Q: The target is a DUF86 domain-containing protein from Pseudomonadota: MNDIVLNKAEIIERALARVHDTYARHQQDLEQSLDAQDVIVLNLQRACEAAIDLAMHIVRIRGLGLPKDSKSAFSLLAQAQEISTQCADHLKKMTGFRNIAVHDYRVLDWVIVRSIIETHCGDLALFASEMVKKHG

The starting binder is a nanobody, numbered sequentially along its chain: QVQLVESGGGLVQAGGSLRLSCAASGSISSVYKMGWYRQAPGKERELVAAILKLIGYPYYADSVKGRFTISRDNAKNTVYLQMNSLKPEDTAVYYCAAADADSDSTYWGQGTQVTVSS

A model of the two together, with the target as the first chain:
């Protein structure tokens, strides 16, 4: 009964729903629609931030160490077998996207963003699912 | 424009079981959570169970934990509520609900009556 775990999982779920719905409606005109771009970037950031917060929380409640940053939090989870090494590696890459998007998303490569939506949003959902299964 | 169609309510003796179904249709691409609420006469509508679409995590009210199970069939856009060990206190109209990420709105079904007799 960890309200933080449940809250972060719902934030991830809702944010990914916004990304997927907007992407489906704008697949053909994504690079020309500033509104769609804003919705997608904001909600990818929200999902990544909630995943980072969730990872930090689990590291703390399980006593897995003192993470210096988000990447080390995911590594500590993998070392403790809370998530797979592959899941941790994918989430660390998503942290890199979040850092770039925070500074200036107008320089984003939308081919890369499309790839993130199509192949890597599932990593966030899988992470949340495993954390709520083990700690929810 | 989300349409929710409930089924499976009815009369059952205490200790018995019922399975409720709720099929969603329409503009459902941004629906991220579905679940069941119930309302007994003279009482406020209360959450019974809900389930997230992608993550699949179920939530339960304390009063039904261990007795009720929510599940989702993504191919049919349908959620189910398996209700076991039913008690007279479970008597209520059960409403399917869907939460939408785009509009921040909740859509409701028409409700289905569940009556548990002694």

Where do they meet?

A: On a largely helical target surface, where charged Glu10, Glu13, Arg14, Arg18 and Asp21 lie beside nonpolar Leu6, Ala9, Leu16, Ala17, Ala125, Ala128 and Val132. All structures and outcomes here are computed predictions, not laboratory measurements.

Q: Every change is to the binder. How does Ala101Ser stack up against the starting design?

A: Behind it in predicted binding. Either CDR3 residue rests against target Arg18, and binder Ser103 gains a backbone hydrogen bond to target Arg14, so the contacts don't explain the drop.

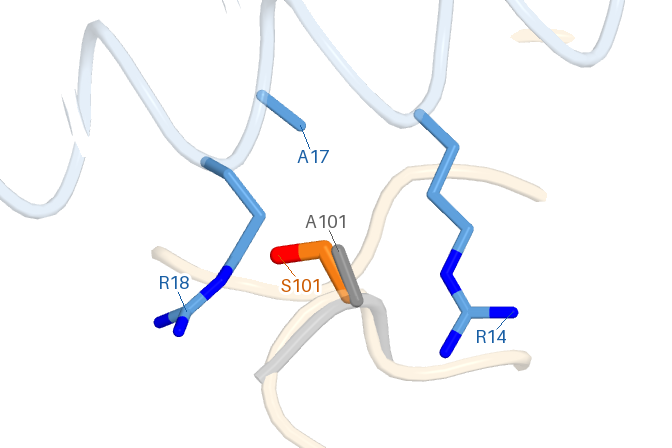
Ala101Ser near target Arg14, Ala17 and Arg18, with the old side chain gray, the new orange and the target blue. The close-ups each come from a single predicted structure, whose polar contacts are dashed; a bond that most other predictions lack is treated as absent in the text.

Q: Does Ser29Arg/Ile55Leu leave affinity intact?

A: No, predicted affinity drops. In CDR1, Arg29 replaces a hydrogen bond to target Asp21 with a salt bridge. In CDR2, Leu55 trades target Ile12 for Ala125. Neither change can be blamed alone.

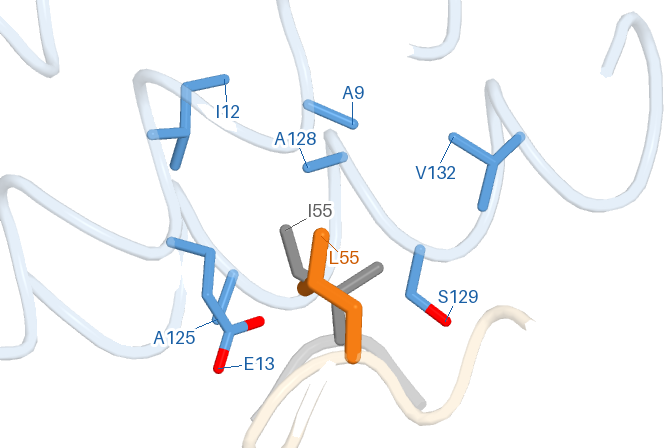
Ile55Leu among target Ala9, Ile12, Glu13, Ala125 and Ala128.

Q: Would Ser29Glu/Ile55Thr strengthen the grip?

A: No, the modelled grip is far weaker, with no reliable placement of the binder. Glu29 may repel target Asp21, while the smaller, polar threonine may poorly fill Ile55's mostly nonpolar niche.

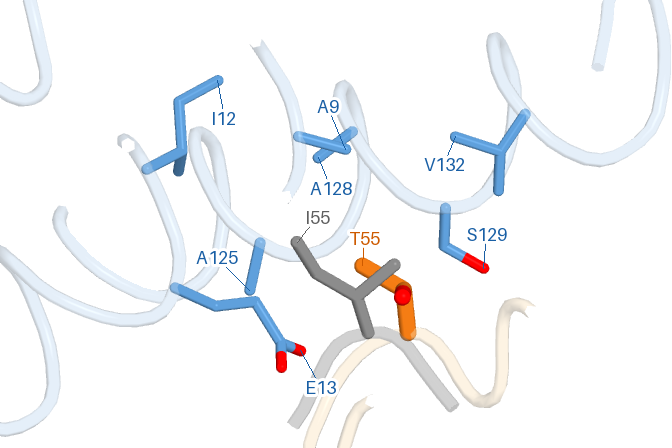
Ile55Thr beside target Ala9, Ile12, Ala128 and Ser129.

Q: Does Leu52Asn/Leu54Asn improve the fit?

A: No, predicted binding worsens sharply, and the arrangement is uncertain. Leu52 lies against target Glu10 and Glu13, and Leu54 against Leu16 and Ala125. Two polar amides probably cannot replace that hydrophobic cover.

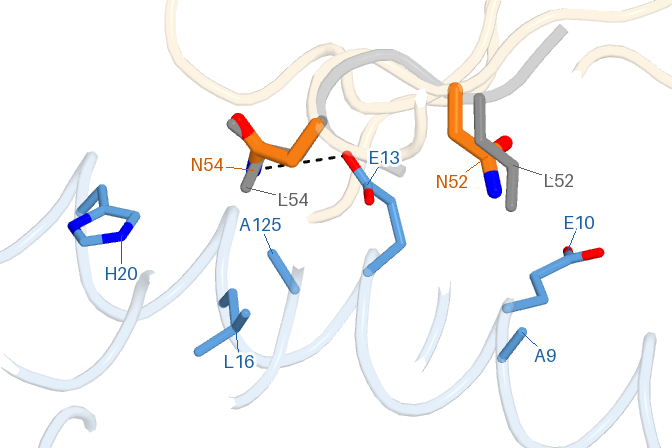
Leu52Asn and Leu54Asn near target Glu10, Glu13, Leu16 and Ala125.

Q: Up, down or flat after Tyr32Asn/Tyr57Val?

A: Up, by prediction, making this the running best. Asn32 keeps only target Glu13, releasing Glu10 and Arg14. Val57 stays on target Val132 but trades Leu6 and Gly136 for Ser129 and Lys133, while binder Leu54 reaches target Ala17. The smaller residues may let CDR2 settle better.

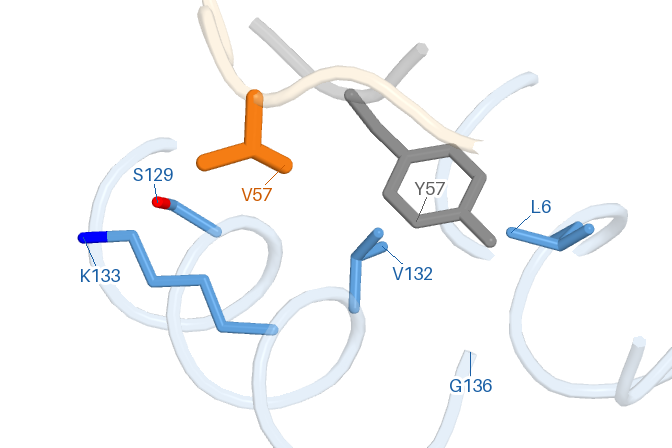
Tyr57Val near target Leu6, Ser129, Val132 and Lys133.

Q: Would Asn32Ser/Lys53Ala/Leu54Tyr/Ile55Trp bind less well than the running best?

A: Yes, far less well in the prediction, which finds no dependable complex. Binder residues 53 to 55 hydrogen-bond through their backbone to target Glu13, and large rings at 54 and 55 could push that stretch away.

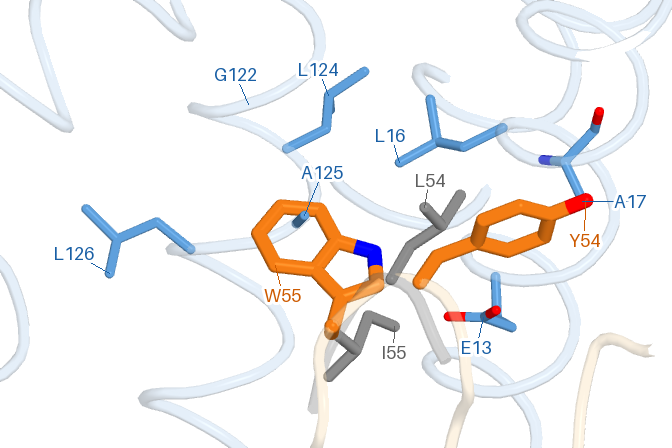
Leu54Tyr and Ile55Trp laid onto the earlier pose, near target Glu13, Leu16 and Ala125.

Q: How does Ile55His/Val57Glu/Asp102Trp/Asp104Trp compare?

A: Far behind in predicted binding, without a trustworthy orientation. Two nonpolar CDR2 residues turn polar. CDR3 also gives up Asp102's salt bridges to target Arg18 and Arg25, and Asp104's to Arg14. Their separate costs are unknown.

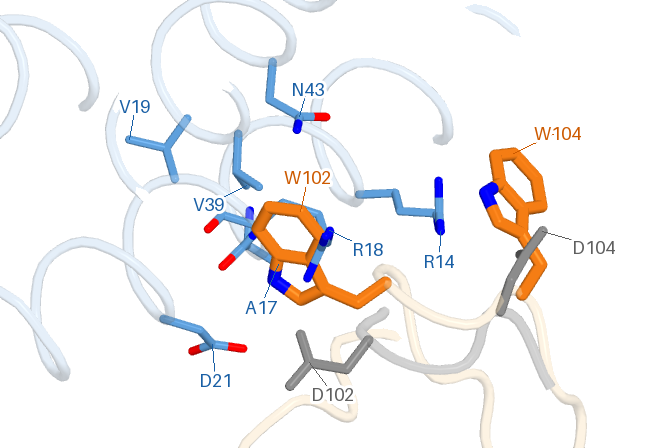
Asp102Trp and Asp104Trp laid onto the earlier pose, near target Arg14, Arg18 and Asp21.

Q: Does affinity survive Leu54Ile?

A: Predicted affinity actually increases, and Ile54 joins the running best. It keeps the backbone bond to target Glu13 and the packing against Glu13, Leu16 and Ala17, but leaves His20. Branching nearer the backbone may suit this spot, though the contacts alone don't establish why.

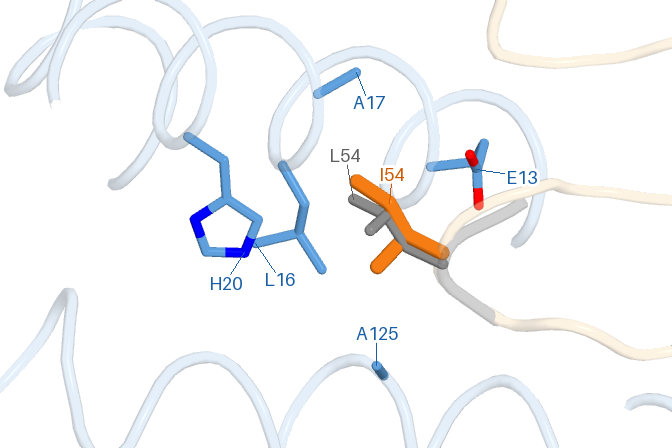
Leu54Ile beside target Glu13, Leu16, Ala17 and His20.

Q: Would Leu52Val/Tyr59Phe/Asp102Glu/Asp104Pro tighten the hold?

A: No, the predicted hold is much weaker and the placement unreliable. Val52 offers less reach toward target Ala9 and Glu13, Phe59 lacks the hydroxyl that bonds to target Glu10, and Pro104 cannot pair with target Arg14. Any could contribute.

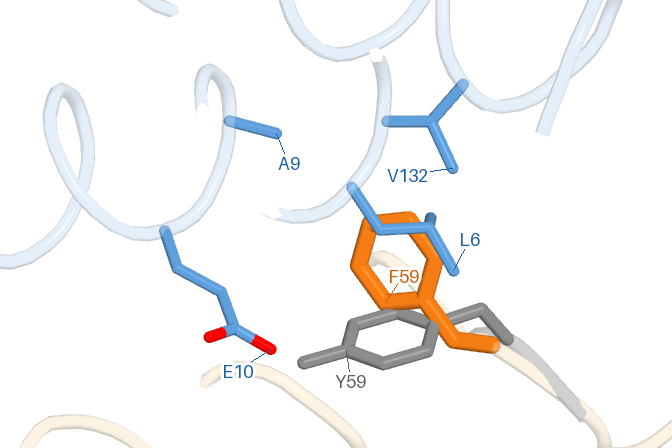
Tyr59Phe laid onto the earlier pose, near target Leu6, Ala9 and Glu10.

Q: Does Ile54Ser/Pro58Tyr/Tyr59Ser/Asp102Glu make the surfaces more complementary?

A: No, computed binding worsens greatly. Ser54 keeps its backbone bond but loses the packing on target Glu13, Leu16 and Ala17. Tyr58 takes over Tyr59's contacts with target Leu6 and Glu10, and Glu102's salt bridge goes to target Arg25 instead of Arg18. The new polar bonds apparently cannot compensate for what is lost.

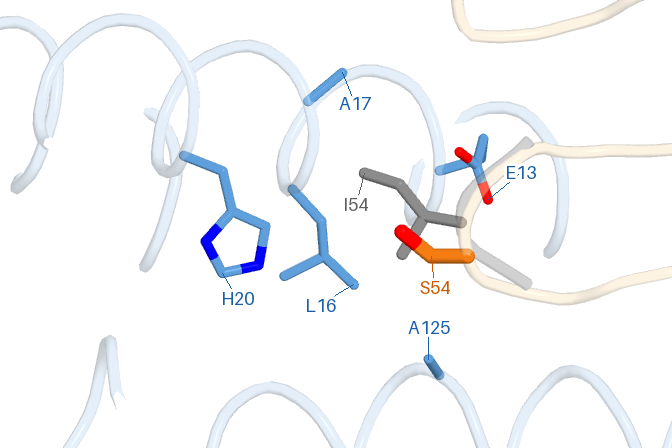
Ile54Ser near target Glu13, Leu16 and Ala17.

Q: Which way does binding go after Lys33Asp/Ile54Arg?

A: Far down in the prediction, with no credible docking. Lys33 forms a salt bridge with target Glu10, which aspartate would likely repel. Arg54 brings a long, charged side chain to nonpolar target Leu16 and Ala17.

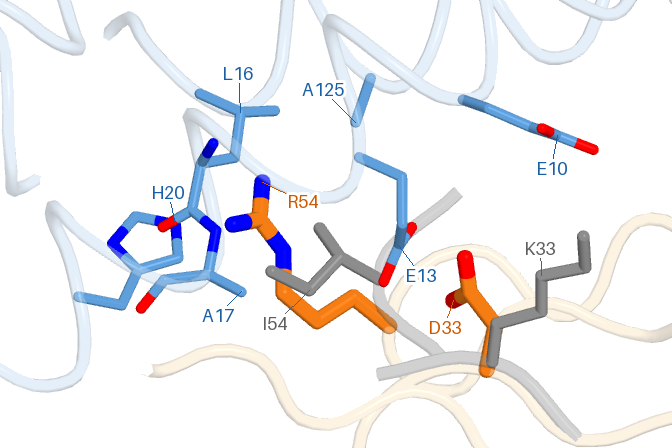
Lys33Asp and Ile54Arg laid onto the earlier pose, near target Glu10, Leu16 and Ala17.

Q: Would Tyr59Asp bind less well?

A: Yes, it is predicted to bind much less well. Tyr59 lies against target Leu6 and Glu10 and hydrogen-bonds to the latter, whereas Asp59 only grazes Met1 and Leu6. Losing the ring while adding negative charge near Glu10 probably explains it.

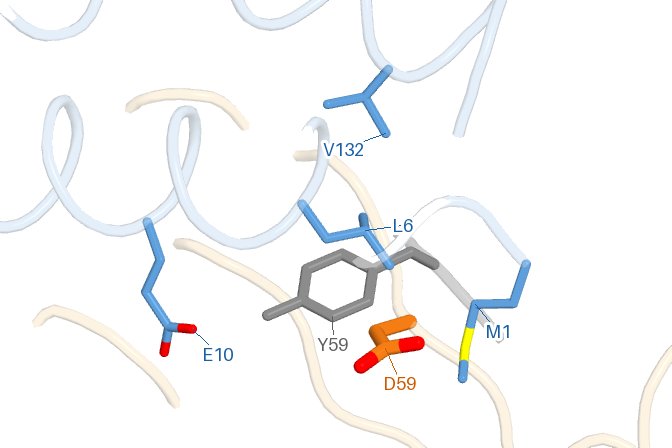
Tyr59Asp near target Met1, Leu6 and Glu10.

Q: Where does Asn32Tyr/Lys53Ile/Ile55Leu/Asp102Leu stand?

A: Ahead in predicted binding, so all four changes enter the running best. Tyr32 again covers target Glu10, Glu13 and Arg14. Ile53 and Leu55 keep their backbone bonds to Glu13, though Leu55 leaves target Ile12 and Ser129. Leu102 gives up the salt bridge to target Arg18 but removes a negative charge near Asp21. Binder Tyr59 loses its bond to Glu10, so that bond appears dispensable. No single change can take the credit.

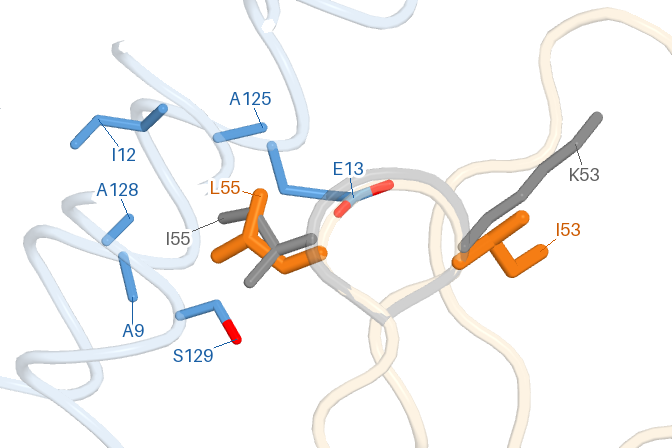
Lys53Ile and Ile55Leu near target Ala9, Glu13, Ala125 and Ala128.

Q: Is affinity preserved with Ile53Lys/Leu55Ile/Val57Tyr/Leu102Asn?

A: No, modelled affinity falls. Lys53 keeps the backbone bond, Ile55 adds target Ser129, Tyr57 trades Ser129 for target Leu6, and Asn102 hydrogen-bonds to target Arg18 and Asp21. The contacts give no clear cause, but extra hydrogen bonds evidently guarantee nothing.

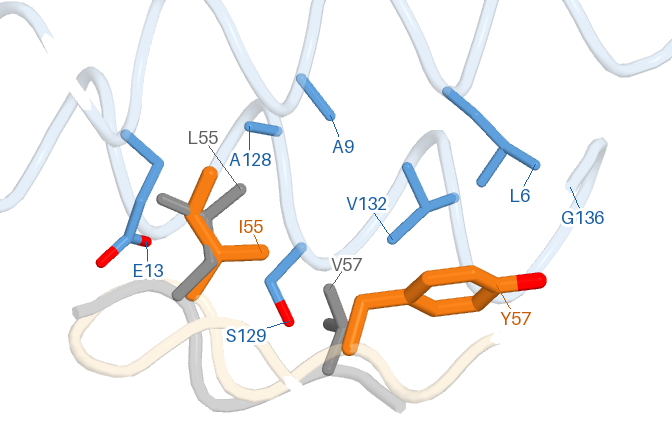
Leu55Ile and Val57Tyr near target Leu6, Ala9, Ser129 and Val132.

Q: Would Ile54Leu give a firmer grip?

A: No, the predicted grip weakens. Leu54 keeps the backbone bond and target Leu16, but trades packing on Glu13 and Ala17 for Ala125. Isoleucine has now beaten leucine in two backgrounds, suggesting that shape matters as well as hydrophobicity.

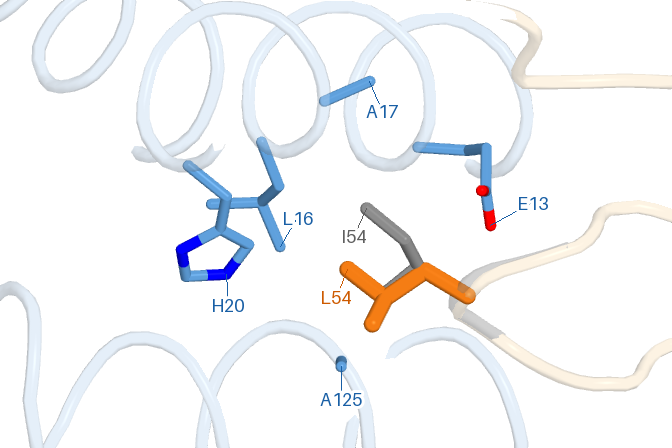
Ile54Leu among target Glu13, Leu16, Ala17 and Ala125.

Q: Does Lys33Asn/Ile54His improve the interface?

A: No, predicted binding worsens. Asn33 reduces the salt bridge with target Glu10 to a hydrogen bond. His54 adds a hydrogen bond to target Glu13 but loses Leu16. Either loss may matter.

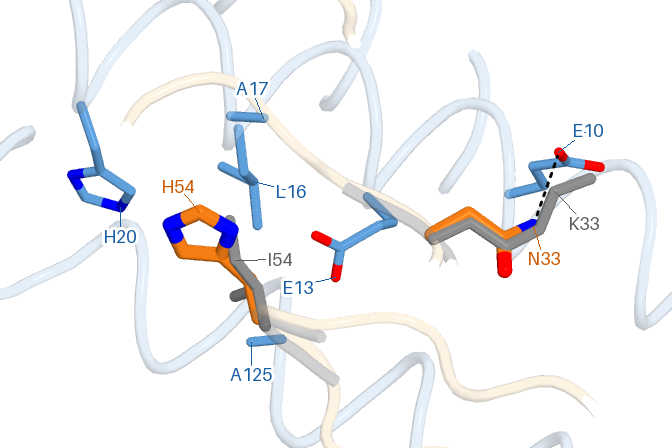
Lys33Asn and Ile54His near target Glu10, Glu13, Leu16 and Ala17.

Q: Which design is best overall?

A: The one from the Asn32Tyr/Lys53Ile/Ile55Leu/Asp102Leu step: QVQLVESGGGLVQAGGSLRLSCAASGSISSVYKMGWYRQAPGKERELVAAILIILGVPYYADSVKGRFTISRDNAKNTVYLQMNSLKPEDTAVYYCAAADALSDSTYWGQGTQVTVSS

It differs from the start by Lys53Ile/Leu54Ile/Ile55Leu/Tyr57Val/Asp102Leu and is predicted to bind far better, with a confidently modelled interface.

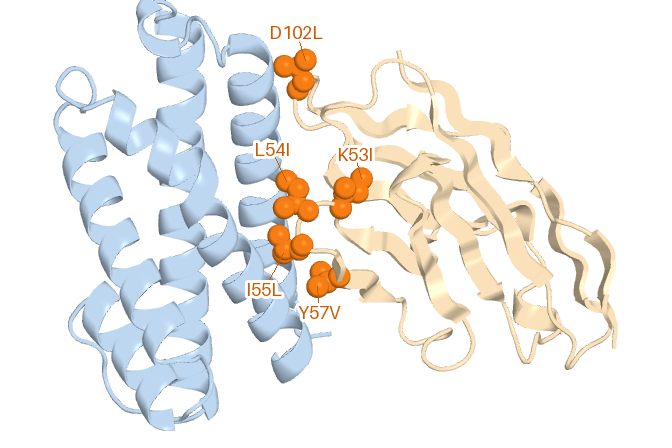
The final complex, with the target pale blue, the binder pale orange and side chains that differ from the start as orange spheres.

Q: What does this target want from a binder?

A: The predictions favor a CDR2 whose backbone at 53 to 55 bonds to target Glu13, surrounded by medium-sized aliphatic side chains. Ile54, against target Leu16 and Ala17, is the best-supported choice. Leu52, Ile53, Leu55 and Val57 accompany it, though none is tested alone.

They also favor Tyr59 on target Leu6. The best design keeps Tyr32 across target Glu10, Glu13 and Arg14, Ala101 on Arg18, and salt bridges from Lys33 to Glu10 and Asp104 to Arg14, while position 102 needs no charge.

The predictions disfavor variants with polar or bulky residues at 54 and 55, or acidic ones facing target Glu10, although most of that evidence comes from combined changes.